# Nanobody design against a phosphomevalonate dehydratase small subunit-like protein

The target is a phosphomevalonate dehydratase small subunit-like domain-containing protein from Alphaproteobacteria.

Target sequence: MTEGSRWSARALVRGLAEGPAMVSGTALSFLGDLDIRTGRVVGASSDLAGRVVAGRVLVLPETRGSAGAWRFLYQLKVHGTHPAALVLRTLPDPSVVQGAILSEVPVVMPSDAGFWDAIRDGEILRVDGDAACVAQNSNG

Starting nanobody, numbered sequentially along the chain: QVQLQESGGGLVQAGGSLRLSCAASGSLAAYPIVGWYRQAPGKQREFVAISLELATDYAGSVKGRFTISRDNAKNTVYLQMNSLEPEDTAVYYCNVYRRSLLYWGQGTQVTVSA

Predicted structure:
Amino acid sequence: MTEGSRWSARALVRGLAEGPAMVSGTALSFLGDLDIRTGRVVGASSDLAGRVVAGRVLVLPETRGSAGAWRFLYQLKVHGTHPAALVLRTLPDPSVVQGAILSEVPVVMPSDAGFWDAIRDGEILRVDGDAACVAQNSNG
Amino acid sequence: QVQLQESGGGLVQAGGSLRLSCAASGSLAAYPIVGWYRQAPGKQREFVAISLELATDYAGSVKGRFTISRDNAKNTVYLQMNSLEPEDTAVYYCNVYRRSLLYWGQGTQVTVSA
Repeated sequence: MTEGSRWSARALVRGLAEGPAMVSGTALSFLGDLDIRTGRVVGASSDLAGRVVAGRVLVLPETRGSAGAWRFLYQLKVHGTHPAALVLRTLPDPSVVQGAILSEVPVVMPSDAGFWDAIRDGEILRVDGDAACVAQNSNG
Repeated sequence: QVQLQESGGGLVQAGGSLRLSCAASGSLAAYPIVGWYRQAPGKQREFVAISLELATDYAGSVKGRFTISRDNAKNTVYLQMNSLEPEDTAVYYCNVYRRSLLYWGQGTQVTVSA
């Protein structure tokens, strides 16, 4: 069995999800950076520009958003283009949390500093908002 | 639950091509998001490609060389792999998403020799 790491996290939105990590060093705006119909990042300033967030575990330093962010995240859900989960370094705007709840997207904040050094883009993560952890997915 | 069976793997020389197929039991149309992943010996399983209704995306290391496609009428997902390199050697898995979880096939071995 391939051994995977597991990191404690503060759970902001409950639920269980898994998907390939999409790791960013820049903020992502749910108001302006995403094409709702495709899930493609269209914000030119984002280091994710051109990539598709659908089904990904987004690993972000922060999100940008205002009172309207929940609407856009929910619209992603309606189109089936929403991320599988959010893994955040900093506390998100409440509107992002609201949208994630409505869209059934788990949101966690790793409390273990080792997570941020270990995570690599494309590796499968399992986000468990009920157990308050993030783990690398092992062979199924 | 859907069952997935990959085929089309094998041994190929660097620079060659392979086409992987993934047959799904039941209706693939019920799974709008499908993908391909790979696992090299001693490494974690990693993302290769994803397809959804209006978009596709790829890992940076395979972009431009690999193409994911699907045929809902045949309940099959494909991965066309061109310009293969030894670092592409891995077991390749197709998958579907359901309720934010991944459901995997059995895998097919791809070996790329120098």

Every structure and outcome here is a computed prediction, and none rests on a measurement.

## 1. Ser100 to Gly and Leu102 to Phe

With these two CDR3 mutations, computed binding goes down relative to the starting nanobody. Ser100 pairs its backbone with that of target Glu18, while Leu102 donates a backbone hydrogen bond to Glu18 and rests against target Ile124. Both hydrogen bonds disappear: Gly100 only grazes the target, and Phe102 leaves Ile124 for Gly19 and Pro20. The starting nanobody remains the reference, the design each new variant is built on and compared with.

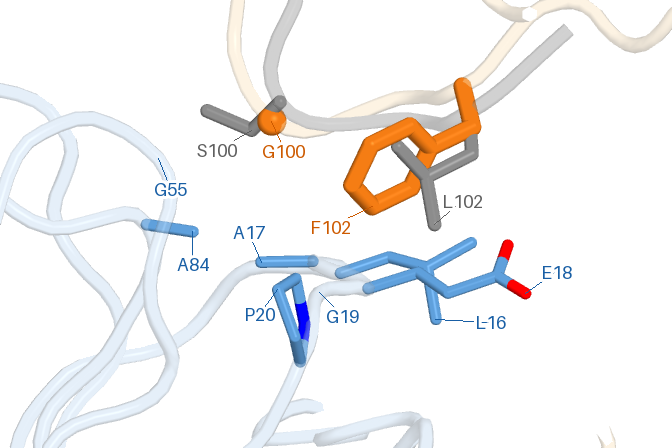
Ser100 to Gly and Leu102 to Phe near target Leu16 through Pro20, with old side chains gray, new ones orange and target residues blue. These views use one predicted model apiece and draw its polar contacts as dashes; only those that persist from model to model count as bonds in the text.

## 2. Pro32 to Asn and Ser100 to Gly

This pair is predicted to bind much more tightly. In CDR1, Pro32 has no stable contact, whereas the Asn32 amide hydrogen-bonds to the backbone of target Gly80. Gly100 keeps the backbone pairing with target Glu18, and binder Ile33 gains contact with target Ala54. The gain comes despite a lost salt bridge between binder Asp57 and target Arg56. Neither mutation can be credited alone, and both enter the new reference.

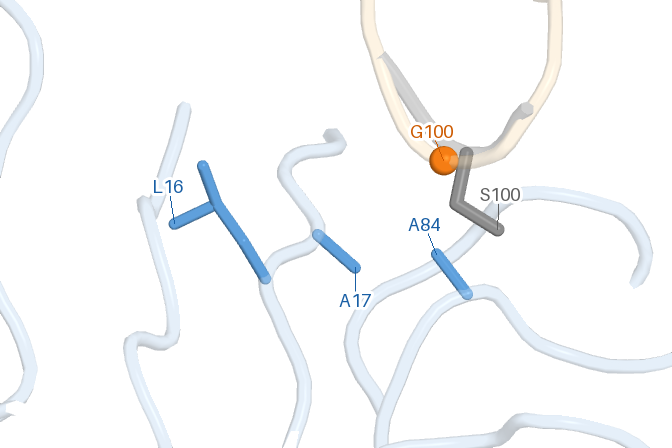
Ser100 to Gly beside target Leu16, Ala17 and Ala84.

## 3. Leu54 to Phe and Thr56 to Ile

The calculation strongly disfavors these CDR2 mutations. Phe54 lies against target Arg37 as Leu54 does, and Ile56 retains the backbone hydrogen bond to target Arg40. Binder Ala55 even adds contacts with target Thr38 and Val52, so the contacts do not explain the drop. The reference is unchanged.

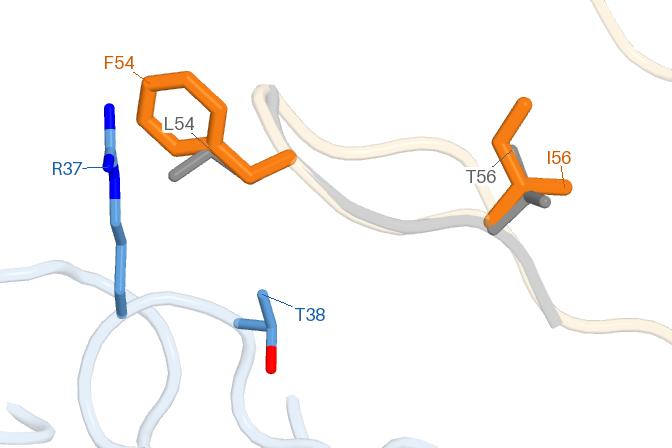
Leu54 to Phe and Thr56 to Ile with target Arg37 and Thr38.

## 4. Asp57 to His and Tyr97 to Arg

Computed binding falls sharply with this pair, and it is dropped. In the reference, Asp57 sits against target Arg51 and Val52 and hydrogen-bonds to the Val52 backbone, while Tyr97 touches target Gly55 and Ala84. The variant cannot be placed reliably on the target. Removing an acid and adding a base may suit this arginine-rich surface poorly, though either mutation could be responsible.

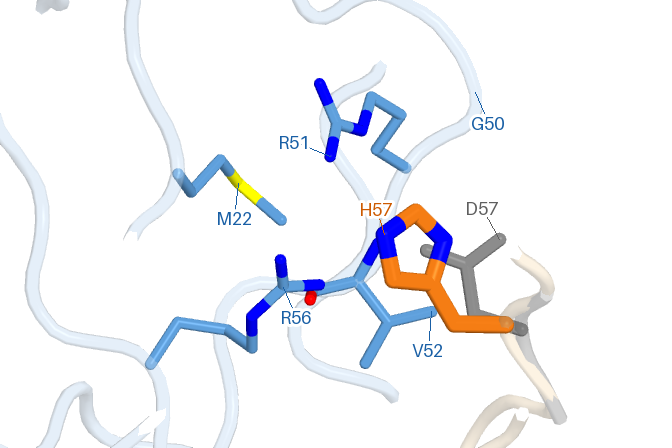
Asp57 to His, overlaid on the reference pose, near target Arg51, Val52 and Arg56.

## 5. Ala55 to Lys and Leu102 to Phe

Together these mutations are expected to hurt badly. Ala55 only brushes target Thr38, Arg40 and Val52, so a lysine there would bring a long, positive side chain close to an arginine. Phe102 again replaces the leucine that meets target Glu18 and Ile124. No dependable pose emerges to separate the effects, and neither mutation is kept.

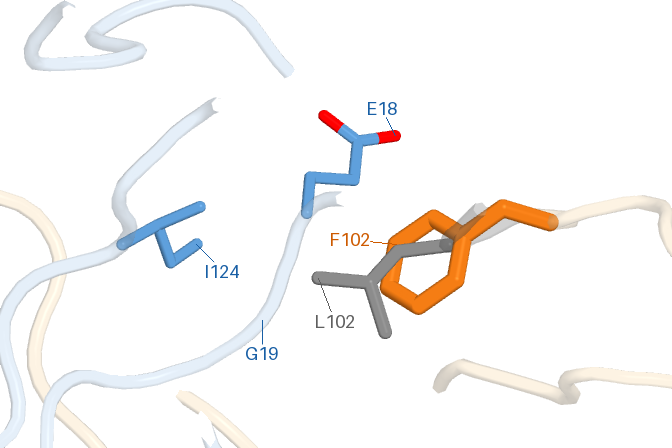
Leu102 to Phe, overlaid on the reference pose, beside target Glu18, Gly19 and Ile124.

## 6. Ile33 to Ser and Leu54 to Tyr

The variant with both mutations is predicted to bind far more weakly and is set aside. Serine offers less nonpolar surface than Ile33 presents to target Ala54, and tyrosine is bulkier than the Leu54 that rests on target Arg37. Both designs with a ring at position 54 fare poorly, but each has a second mutation, and this one's placement is uncertain.

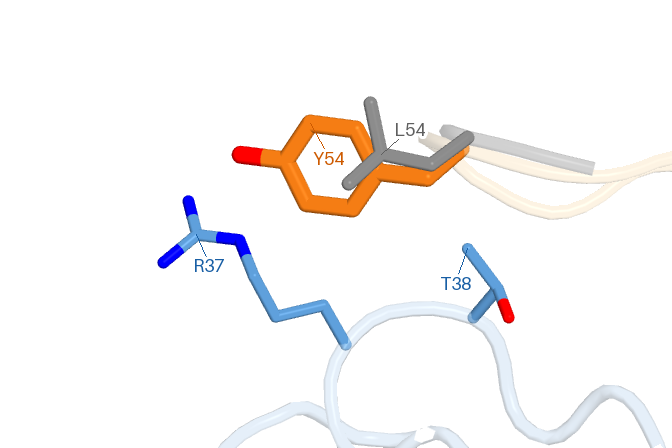
Leu54 to Tyr next to target Arg37 and Thr38.

## 7. Asp57 to Asn and Leu102 to Ile

Conservative as these mutations look, computed binding goes down steeply. Asparagine keeps the shape of Asp57 but loses its charge next to target Arg51. Isoleucine moves the branch of Leu102 closer to the backbone that bonds to target Glu18. Either could matter, but the model finds no trustworthy arrangement, and the reference stands.

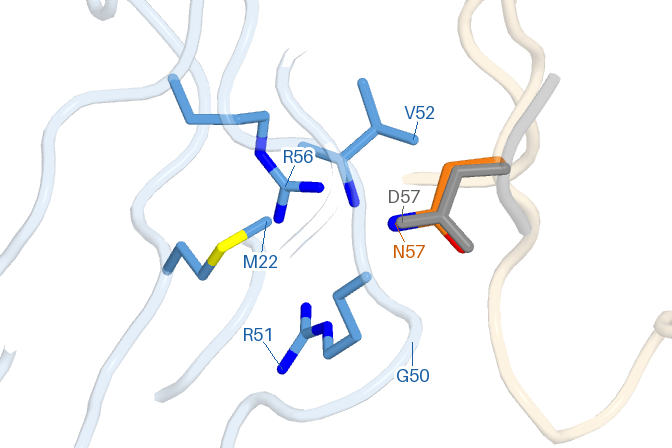
Asp57 to Asn among target Arg51, Val52 and Arg56.

## 8. Leu52 to Val and Tyr97 to Leu

These mutations leave computed binding about the same. Val52 preserves the contact that Leu52 makes with target Ala54. Leu97 gives up the tyrosine's packing on target Gly55 and Ala84, and only skims Glu18 and Gly55. Smaller aliphatic side chains seem tolerated at both positions, unless opposite effects cancel. The pair is not carried forward.

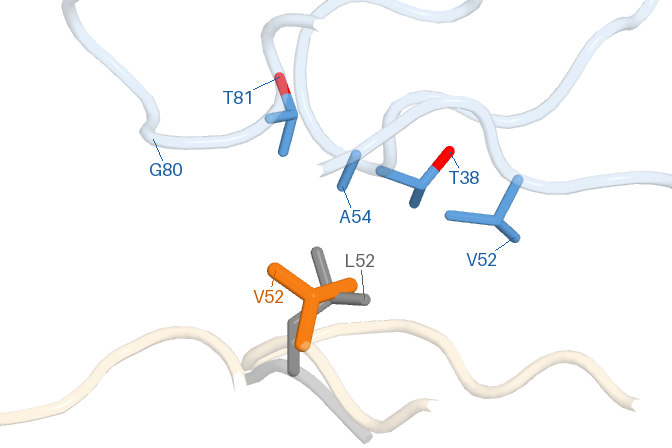
Leu52 to Val near target Thr38, Val52 and Ala54.

## 9. Leu102 to Phe

On its own, this mutation is strongly disfavored by the calculation. As in round 1, the ring settles on target Glu18, Gly19 and Pro20, and both the backbone hydrogen bond to Glu18 and the contact with Ile124 vanish. Neighboring binder Leu101 also loses Glu18, suggesting that the ring displaces this stretch of CDR3. This mutation alone could account for the losses in rounds 1 and 5. Leu102 stays.

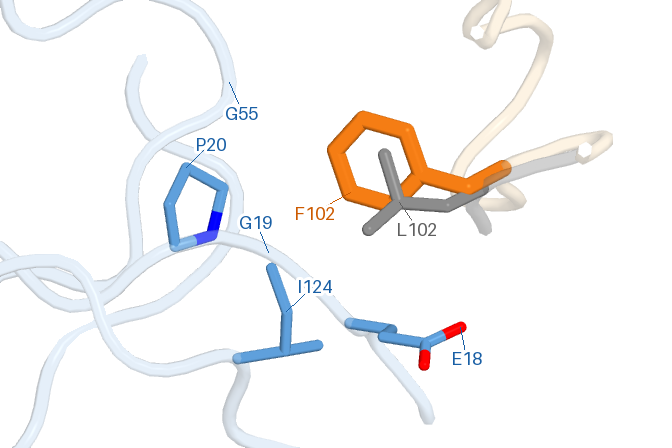
Leu102 to Phe with target Glu18, Gly19, Pro20 and Ile124.

## 10. Ile33 to Phe and Leu102 to Phe

Much weaker binding is predicted for the double mutant, which is discarded. Rings replace the aliphatic side chains facing target Ala54 and Ile124, and the complex is too uncertain to show new contacts. Since Phe102 is already costly alone, the round says little about position 33.

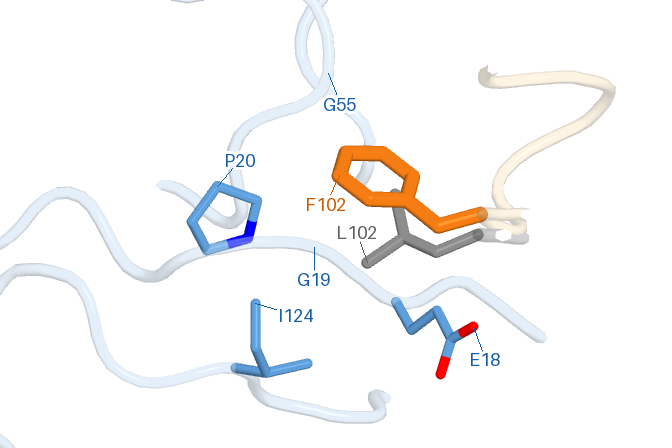
Leu102 to Phe beside target Glu18, Pro20, Gly55 and Ile124.

## 11. Tyr97 to Val

Computed binding goes up with this mutation. Tyr97 lies against target Gly55 and Ala84, whereas Val97 has no lasting contact with the target. Elsewhere, binder Ala55 gains target Thr38 and binder Leu101 regains target Ala17. A compact side chain may let the surrounding loops sit more closely, consistent with the tolerance of leucine in round 8. This variant becomes the reference.

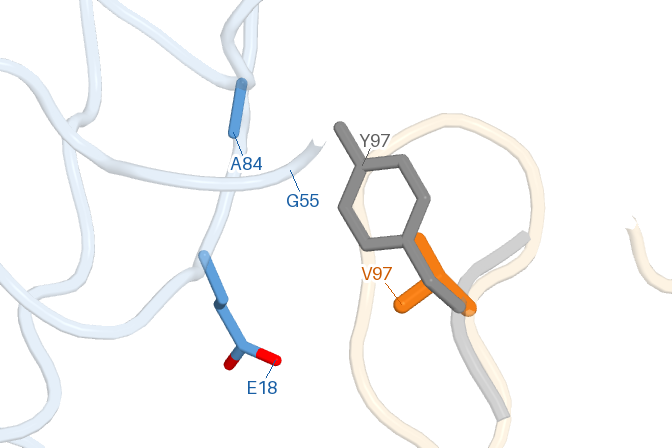
Tyr97 to Val near target Glu18, Gly55 and Ala84.

## 12. Leu102 to Tyr

Tyrosine here is expected to hurt considerably. Like phenylalanine, it lies on target Glu18, Gly19 and Pro20, and it adds a hydrogen bond to the backbone of target Gly55. However, the backbone bond to Glu18 and the Ile124 contact are gone, and binder Leu101 loses target Leu16, Ala17 and Glu18. One new hydrogen bond apparently cannot repay the disturbance to the loop, so leucine is retained.

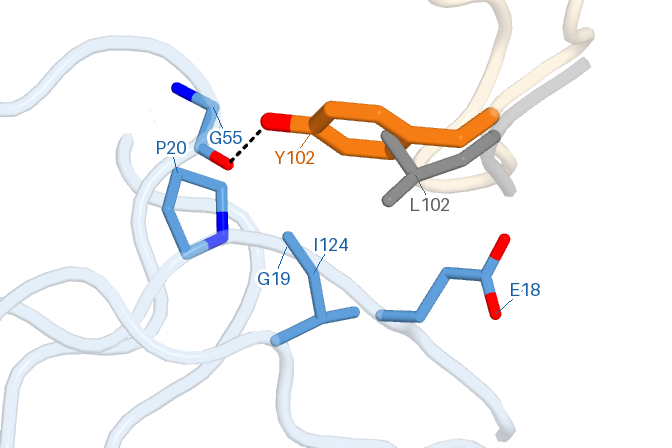
Leu102 to Tyr with target Glu18, Pro20, Gly55 and Ile124.

## 13. Leu52 to Glu

This single mutation brings a large fall in computed binding and is not adopted. Leu52 covers the methyl group of target Ala54, as valine does in round 8. With glutamate, the nanobody has no reliable pose. A likely reason is the cost of burying a charge at a nonpolar contact, even on a target with many arginines.

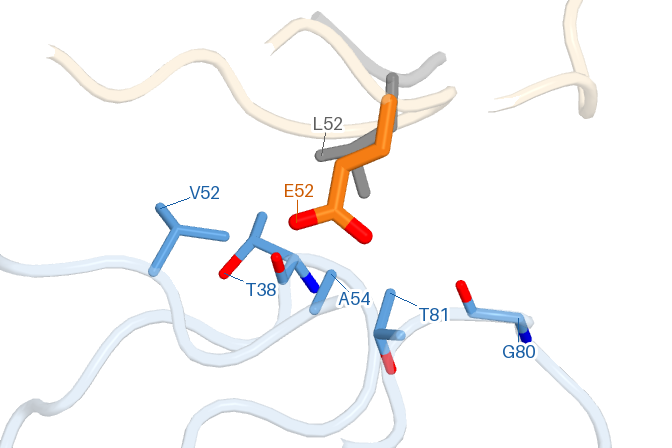
Leu52 to Glu, overlaid on the reference pose, near target Thr38, Val52 and Ala54.

## 14. Ala29 to Ser and Leu102 to Gln

The calculation disfavors this pair by a wide margin. Neither residue at position 29 holds a contact with the target. Gln102 hydrogen-bonds to the backbone of target Glu18, but loses the bond from its own backbone and the packing on Ile124. Binder Arg45 also leaves Ile124, and binder Leu101 leaves target Leu16 and Ala17. Gln102 is the likelier cause, though it is not isolated, and the reference holds.

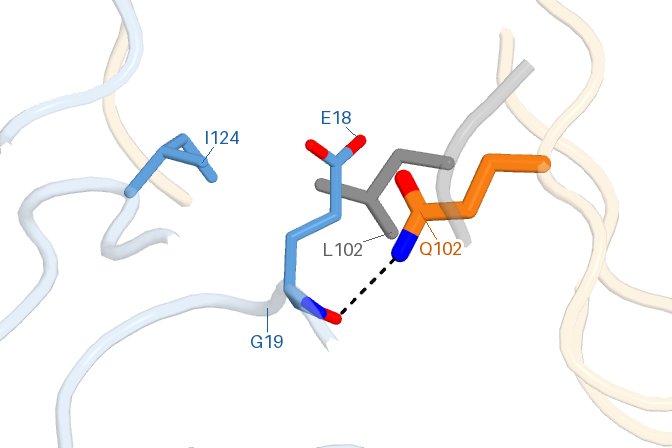
Leu102 to Gln beside target Glu18, Gly19 and Ile124.

## 15. Thr56 to Val and Asp57 to Ser

With these mutations, the nanobody is predicted to bind far more weakly, and neither is kept. Valine removes the hydroxyl of Thr56, whose backbone bonds to target Arg40. Serine removes the carboxylate that bonds to the backbone of target Val52. The pose is unreliable, as with every replacement of Asp57, although each came with another mutation.

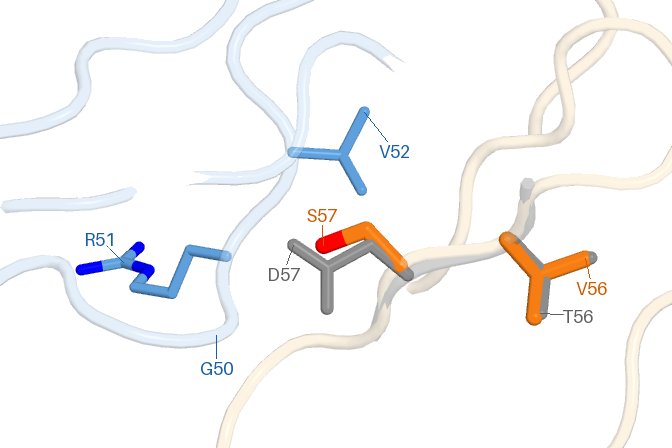
Thr56 to Val and Asp57 to Ser, overlaid on the reference pose, near target Gly50, Arg51 and Val52.

## The final design and what the target wants

The best design comes from round 11 and carries Pro32 to Asn, Tyr97 to Val and Ser100 to Gly. It has a confidently modelled interface and is predicted to bind much more tightly than the starting nanobody.

Final sequence: QVQLQESGGGLVQAGGSLRLSCAASGSLAAYNIVGWYRQAPGKQREFVAISLELATDYAGSVKGRFTISRDNAKNTVYLQMNSLEPEDTAVYYCNVVRRGLLYWGQGTQVTVSA

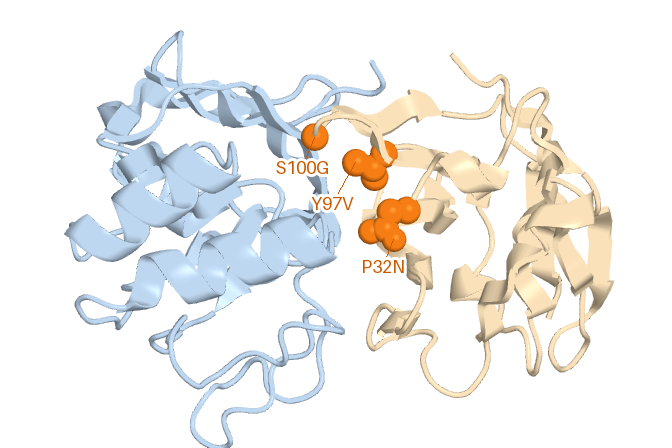
The final complex, with the target pale blue, the binder pale orange and side chains that differ from the start as orange spheres.

In CDR3, the predictions favor Gly100 and Leu102 making backbone hydrogen bonds with target Glu18, and Leu101 lying along target Leu16 through Glu18. Leucine is the preferred side chain at 102, where it reaches target Ile124. Aromatic rings there are disfavored, and isoleucine and glutamine appear only in designs with lower computed binding. Position 97 does better with compact valine than with tyrosine.

The framework contacts were never varied. Binder Tyr37, Arg45 and Trp104 meet target Ile124, while binder Phe47 lies on target Pro20, Arg56 and Gly122 and pairs backbones with Gly122.

In CDR1 and CDR2, the predictions favor aliphatic Ile33 and Leu52 against target Ala54, with no acid at 52. Asn32, bonded to the backbone of target Gly80, is favored in combination with Gly100. On the weaker evidence of paired mutations, they also favor keeping Leu54, Ala55, Thr56 and acidic Asp57 along target Arg37, Thr38, Arg40, Arg51 and Val52, and avoiding added bulk or positive charge there.